User: Which surface of the target does this binder cover? The target is NGG1p interacting factor NIF3 from Auritidibacter, possibly a single domain of it, and the design is an 89-residue minibinder.

Target: MSYAVIVIYVPTENAEAVRDALAEAVGPIGEYYGASFTSQGTGRFTPLPGAAPAIGEVARAEEVAEDRIEMMAPIDKARAAVQAALAVHPYEQPAYHIIPVSTLEDFRE

Starting design: GERRRLAEGLVEAMSSRGLSEEERERAAEEAERRIVEYIDRNGDSEEEKERKKRVLRNIAAGMRASRRRKRSRETARNVVALLERLLSQ

Folding the sequences together gives this model.
Amino acid sequence: MSYAVIVIYVPTENAEAVRDALAEAVGPIGEYYGASFTSQGTGRFTPLPGAAPAIGEVARAEEVAEDRIEMMAPIDKARAAVQAALAVHPYEQPAYHIIPVSTLEDFRE
Amino acid sequence: GERRRLAEGLVEAMSSRGLSEEERERAAEEAERRIVEYIDRNGDSEEEKERKKRVLRNIAAGMRASRRRKRSRETARNVVALLERLLSQ
Repeated sequence: MSYAVIVIYVPTENAEAVRDALAEAVGPIGEYYGASFTSQGTGRFTPLPGAAPAIGEVARAEEVAEDRIEMMAPIDKARAAVQAALAVHPYEQPAYHIIPVSTLEDFRE
Repeated sequence: GERRRLAEGLVEAMSSRGLSEEERERAAEEAERRIVEYIDRNGDSEEEKERKKRVLRNIAAGMRASRRRKRSRETARNVVALLERLLSQ
């Protein structure tokens, strides 16, 4: 089974919705449901002309307290999991990545 | 089926045009209540019922947080699929 780590950035106050959407779409892996890691930091961006910012003003740099959520998923569930997270995300274009990863299974003899 | 209709009902309540903000919120609360009643009718354990209600509440909160953006048909379908999955056994 091939895996990826889904990474999504979200304002801290909205993180639970995104985390739950991811967990529900991924489902259990082995004996655990919703296994993920979250770190906190500062998201920084400047909306450009033509943006419809949910936070801040065009051409003004913004700093927002954000959660960086990591959740591992089977590759074949990654698209649906990200779609679920984006559907409940406060930003129109949130930052996210899907990072293919190896596990021990990929290094067997 | 019933799960899809319930999910579509919540998405529709959150997106209804022609309603005031307060009317939309009342419709969304009613749609959420119907989903809670569905969760309570199922044979899940009490712990699983509470988990599903918590997840529902968080998903609905996320939908409210994104309300200012127009929800595309694709996004609406994705929320319906997410809610249907939550309600499945």

Expert: It covers a mostly helical face where alanines and valines lie beside acidic side chains, along with neighbouring loops. The binder meets it with helices 3 and 4 and the loop between them. All structures and outcomes here are computed rather than measured, with binding judged from each variant's predicted interface.

User: Binder Leu82, in helix 4, rests against the target's Ala21, Glu24 and Ala84. Estimate whether L82H improves, impairs or maintains binding.

Expert: It is predicted to impair binding severely, and no reliable bound arrangement emerges. A polar ring probably fits poorly against the alanine methyl groups that leucine covers.

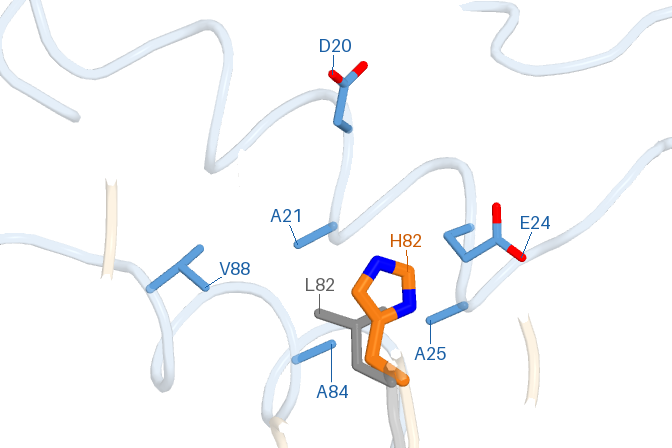
L82H laid onto the earlier design's pose, with the old side chain gray, the new one orange, and target residues including Ala21, Glu24 and Ala84 blue. Throughout, dashed lines are the polar contacts of just the one model drawn; the text follows the consensus of the predictions, so the two can differ.

User: Binder Arg68, in helix 3, only grazes target Ala54. Evaluate R68D: better binder, worse binder or equivalent?

Expert: A far worse binder in the prediction, with no dependable placement. So slight a contact doesn't explain this, though adding negative charge against an acidic target may contribute.

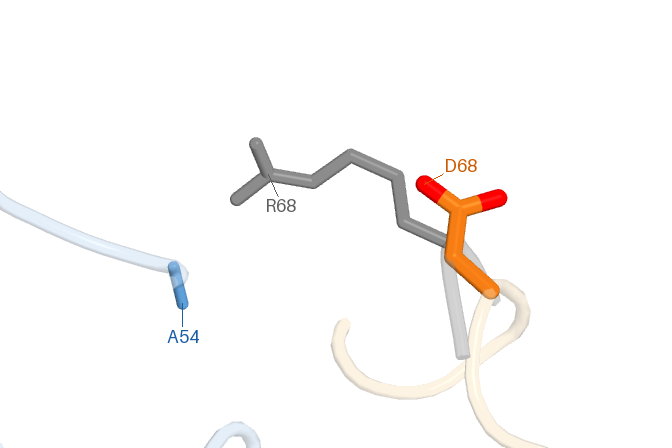
R68D with target Ala54.

User: Binder Arg85, in helix 4, hydrogen-bonds to the backbone of target Glu24, lies against Glu24 and Ala25, and sits near the target's similarly charged Lys77. Is complex formation favoured or disfavoured by R85K?

Expert: Neither; predicted formation is about the same, so Arg85 stays. Lysine still lies against Glu24 and Ala25 but loses the hydrogen bond, while binder Gln89 gains one to Glu24. A long, flexible chain may be enough here.

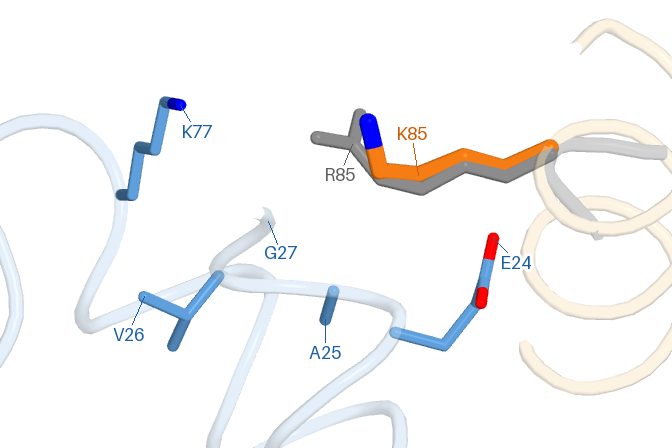
R85K with target Glu24, Ala25 and Lys77.

User: What happens to binding if we replace that same arginine using R85Y?

Expert: Predicted binding gets much weaker, and the binder's position becomes uncertain. A broad, rigid ring presumably cannot follow the surface as arginine and lysine do.

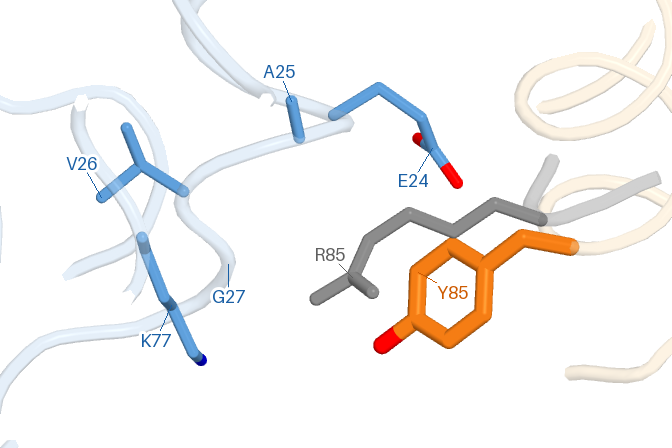
R85Y with target Glu24, Ala25 and Lys77.

User: Binder Gly62, in helix 3, brushes target Ala17 and Val88. Does G62I compromise binding relative to the current lead?

Expert: Yes, it is expected to compromise it badly, leaving no trustworthy model of the complex. Glycine probably lets the helix approach the target so closely that isoleucine has no room.

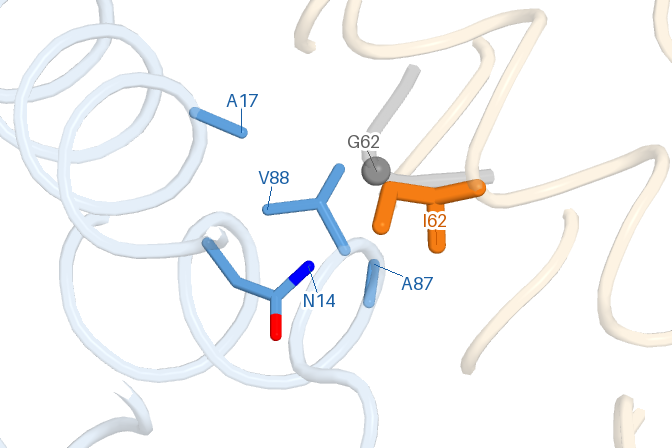
G62I with target Asn14, Ala17, Ala87 and Val88.

User: Estimate the effect of G62V, which puts a smaller branched side chain at that glycine.

Expert: It likely impairs binding greatly, again without a settled placement in the prediction. Even valine seems too large, which suggests that hydrophobic neighbours are no help when space is lacking.

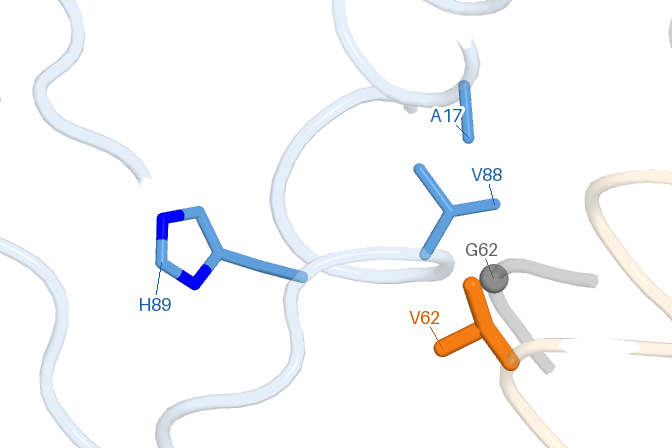
G62V with target Ala17, Val88 and His89.

User: Binder Arg51, in helix 3, forms a salt bridge with target Glu24, and both leans on and hydrogen-bonds to target Tyr33. Is the R51Y design better, worse or equivalent?

Expert: Much worse, as modelled, and its contacts cannot be assigned reliably. Tyrosine can stack and hydrogen-bond, but it has no positive charge to pair with Glu24, which may be the decisive loss.

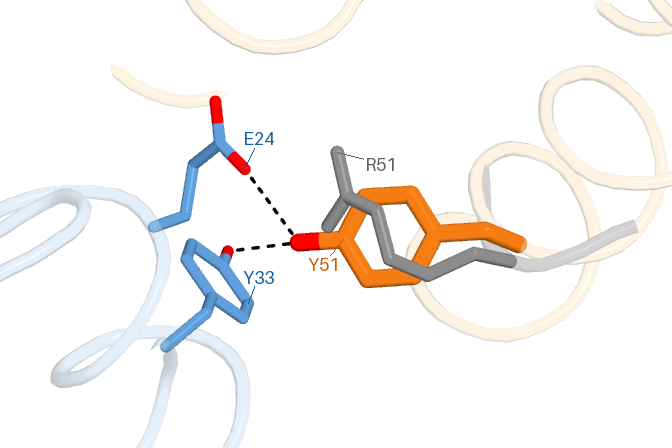
R51Y with target Glu24 and Tyr33.

User: Binder Asn58, in helix 3, touches target Glu16 and Asp20 and hydrogen-bonds to the latter. Does N58L favour or disfavour the complex?

Expert: The predicted complex is strongly disfavoured, with no well-defined arrangement. Leucine is similar in size, but would probably cover the Asp20 carboxylate without offering it a hydrogen bond.

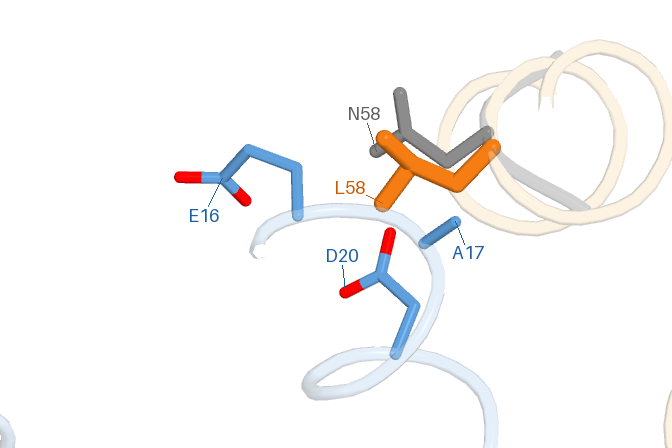
N58L laid onto the earlier design's pose, with target Glu16, Ala17 and Asp20.

User: Binder Leu86, in helix 4, sits against target Glu24 and hydrogen-bonds to it through its own backbone. What happens with L86Y?

Expert: Computed binding gets far weaker, and the binder finds no convincing position. Tyrosine has the same backbone, so the likely trouble is the fit of its larger, more polar side chain.

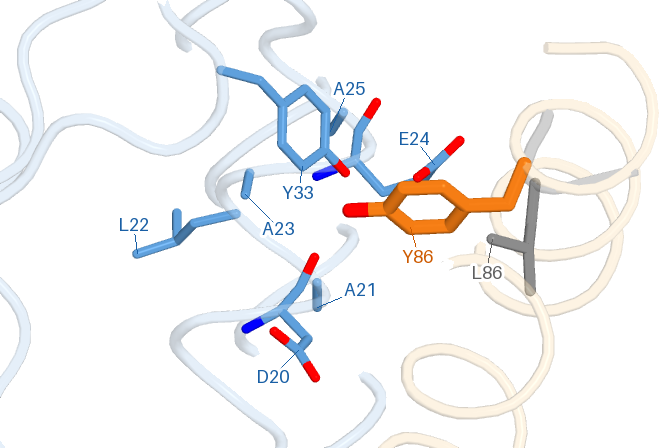
L86Y laid onto the earlier design's pose, with target residues including Ala21, Glu24 and Tyr33.

User: Binder Gly43 is in a loop and has no consistent contact with the target. Does G43F compromise binding?

Expert: No, it is predicted to roughly match the current lead. Phenylalanine makes no lasting contact either, presumably because the loop lies away from the interface. The mutation is not kept.

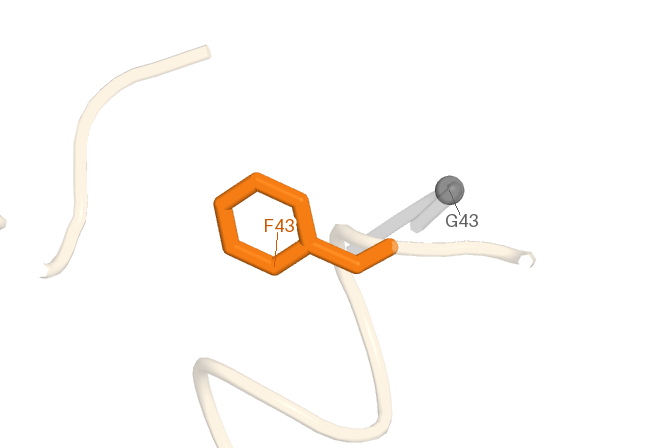
G43F, with no target residue close enough to be drawn.

User: Return to binder Leu86, beside target Glu24. Would you estimate that L86N improves, impairs or maintains binding?

Expert: It is expected to impair binding heavily, with no credible bound structure. Since both asparagine and tyrosine fare badly, this position seems to need leucine's aliphatic shape, perhaps also to support the binder's fold.

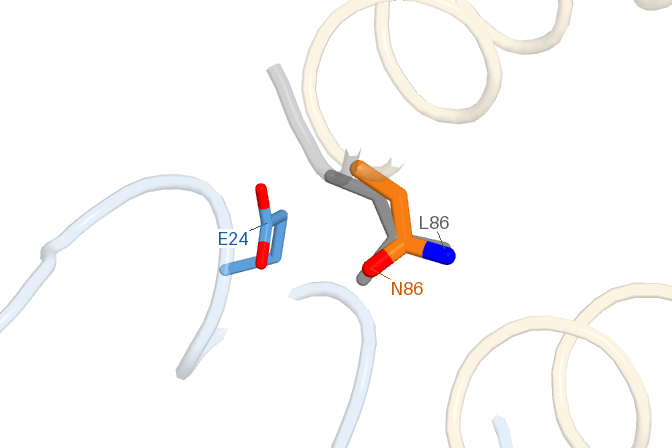
L86N with target Glu24.

User: Evaluate R68G, which removes the binder side chain that skims target Ala54.

Expert: A much worse binder by prediction, and its placement is unresolved. The contacts again offer little explanation. Glycine and aspartate both remove a positive charge and form helices less readily than arginine, so either effect could matter.

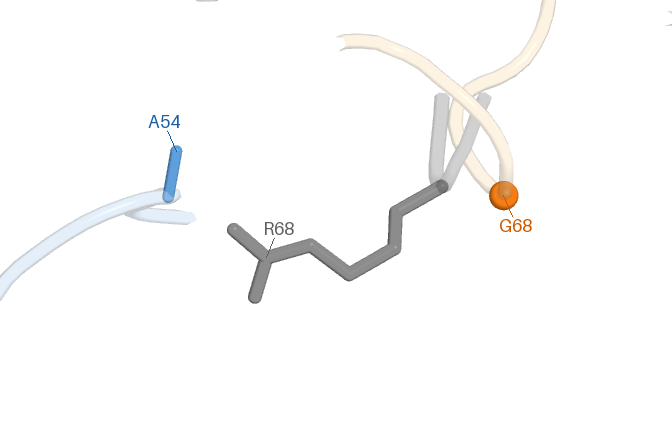
R68G with target Ala54.

User: Binder Val79, in helix 4, just reaches target Ala87. Is complex formation favoured or disfavoured by V79L?

Expert: Favoured, according to the prediction. Leucine settles against Ala87, its extra reach probably closing a small hydrophobic gap. This design replaces the starting one as the current lead.

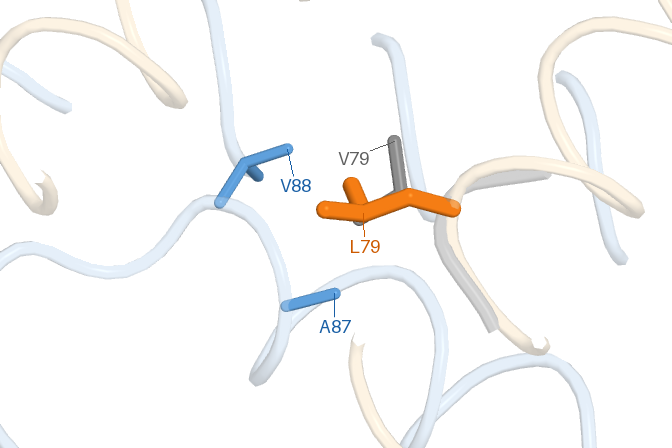
V79L with target Ala87 and Val88.

User: Binder Arg71, in the loop between helices 3 and 4, has no persistent target contact. What happens if we add R71W?

Expert: Predicted binding improves, and the mutation is kept alongside V79L. Tryptophan only brushes target Ala87, but binder Ser66 now rests on target Val88. The benefit may be indirect, through better seating of the loop and the adjoining helix.

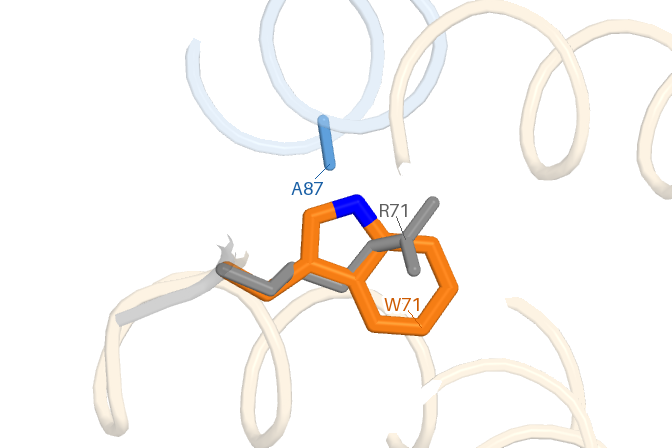
R71W with target Ala87.

User: Binder Asn58 still touches target Glu16 and hydrogen-bonds to Asp20. Does N58S compromise binding relative to the current lead?

Expert: No, it is a predicted improvement, and it is carried forward. Serine keeps the contact and hydrogen bond with Asp20 and adds a hydrogen bond to the Glu16 backbone. Binder Arg54 gains a salt bridge to Glu16, while binder Val55 loses contact with Asp20. A small hydrogen-bond donor seems to suit this acidic spot, consistent with leucine's poor showing.

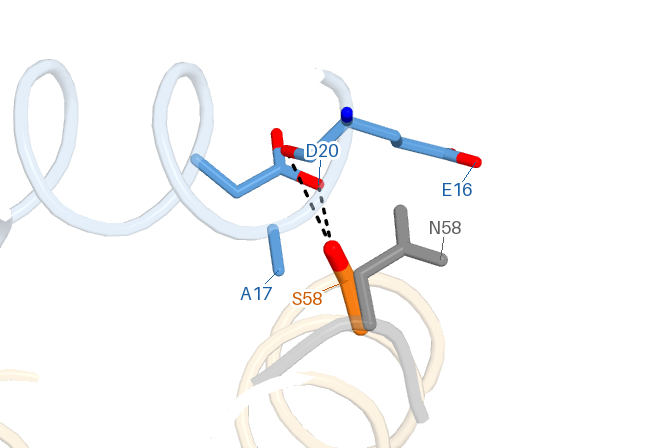
N58S with target Glu16, Ala17 and Asp20.

User: In the current lead, binder Arg85 hydrogen-bonds to the target's Glu24 backbone and lies on Ala25, near Lys77. Estimate what R85M does to binding.

Expert: It likely maintains predicted binding, so arginine stays. Methionine keeps only the Ala25 contact, and relief of repulsion from Lys77 may offset the lost hydrogen bond. Taken with lysine and tyrosine, it suggests that a flexible, unbranched shape matters more here than charge.

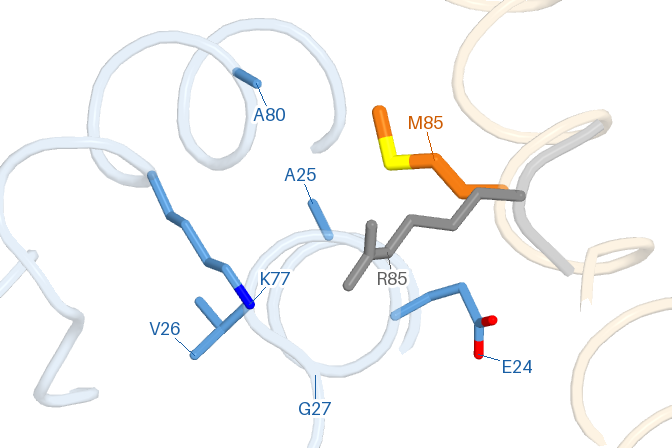
R85M with target Glu24, Ala25, Lys77 and Ala80.

User: Binder Arg54, in helix 3, forms salt bridges with target Glu16 and Asp20. Evaluate R54N: better, worse or equivalent?

Expert: A far worse binder, as computed. Asparagine makes no stable target contact, and the binder shifts. Binder Arg51 loses its salt bridge to target Glu24 and its hydrogen bond to Tyr33, and binder Ser58 loses its bond to the Glu16 backbone. Arginine's reach and charge probably hold this whole stretch of helix in place.

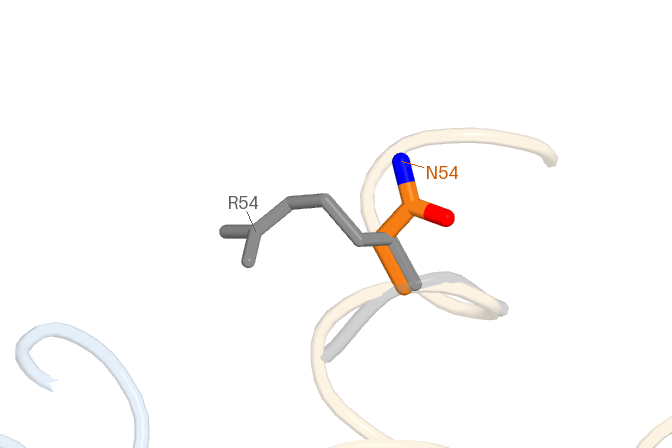
R54N with the old binder laid onto the new pose and no target residue close enough to be drawn.

User: Which design comes out best overall?

Expert: The one carrying V79L, R71W and N58S. It is predicted to bind far better than the starting design, with a confidently modelled interface.

Final design: GERRRLAEGLVEAMSSRGLSEEERERAAEEAERRIVEYIDRNGDSEEEKERKKRVLRSIAAGMRASRRRKWSRETARNLVALLERLLSQ

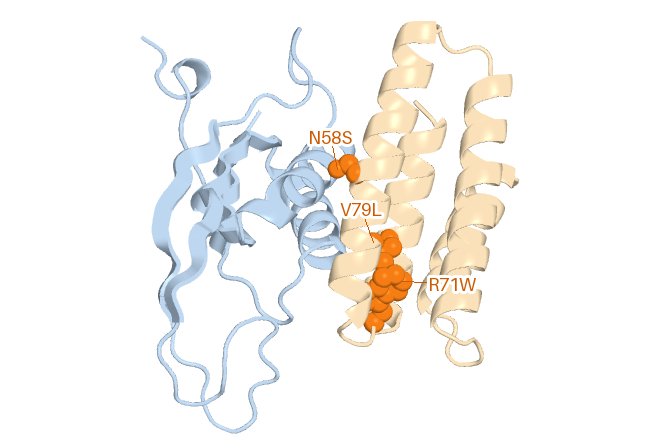
The whole final complex, with the target pale blue, the binder pale orange and the side chains that differ from the start as orange spheres.

User: What does this target want from a binder?

Expert: Along the acidic patch, the predictions favour long, positive side chains: binder Arg51 for target Glu24 and Tyr33, and binder Arg54 for target Glu16 and Asp20. Further along helix 3, they favour a small hydrogen-bond donor at 58 and glycine at 62.

On helix 4 they favour leucines: at 79 against target Ala87, at 82 against Ala21 and Ala84, and at 86 beside Glu24. Binder position 85 accepts arginine, lysine or methionine, and tryptophan helps in the loop at 71.

The final model also has binder Arg69 forming a salt bridge with target Glu92 and hydrogen bonds to the nearby backbone. Binder Ser66 and Thr75 meet target Ala87, and binder Glu74 and Asn78 meet target Gln83, though no mutation tests these positions.

The predictions argue against branched bulk at binder position 62, leucine at 58, polar replacements at 82 or 86, and tyrosine at 85. They also favour keeping the arginines at 51, 54 and 68, even though the last makes so little contact.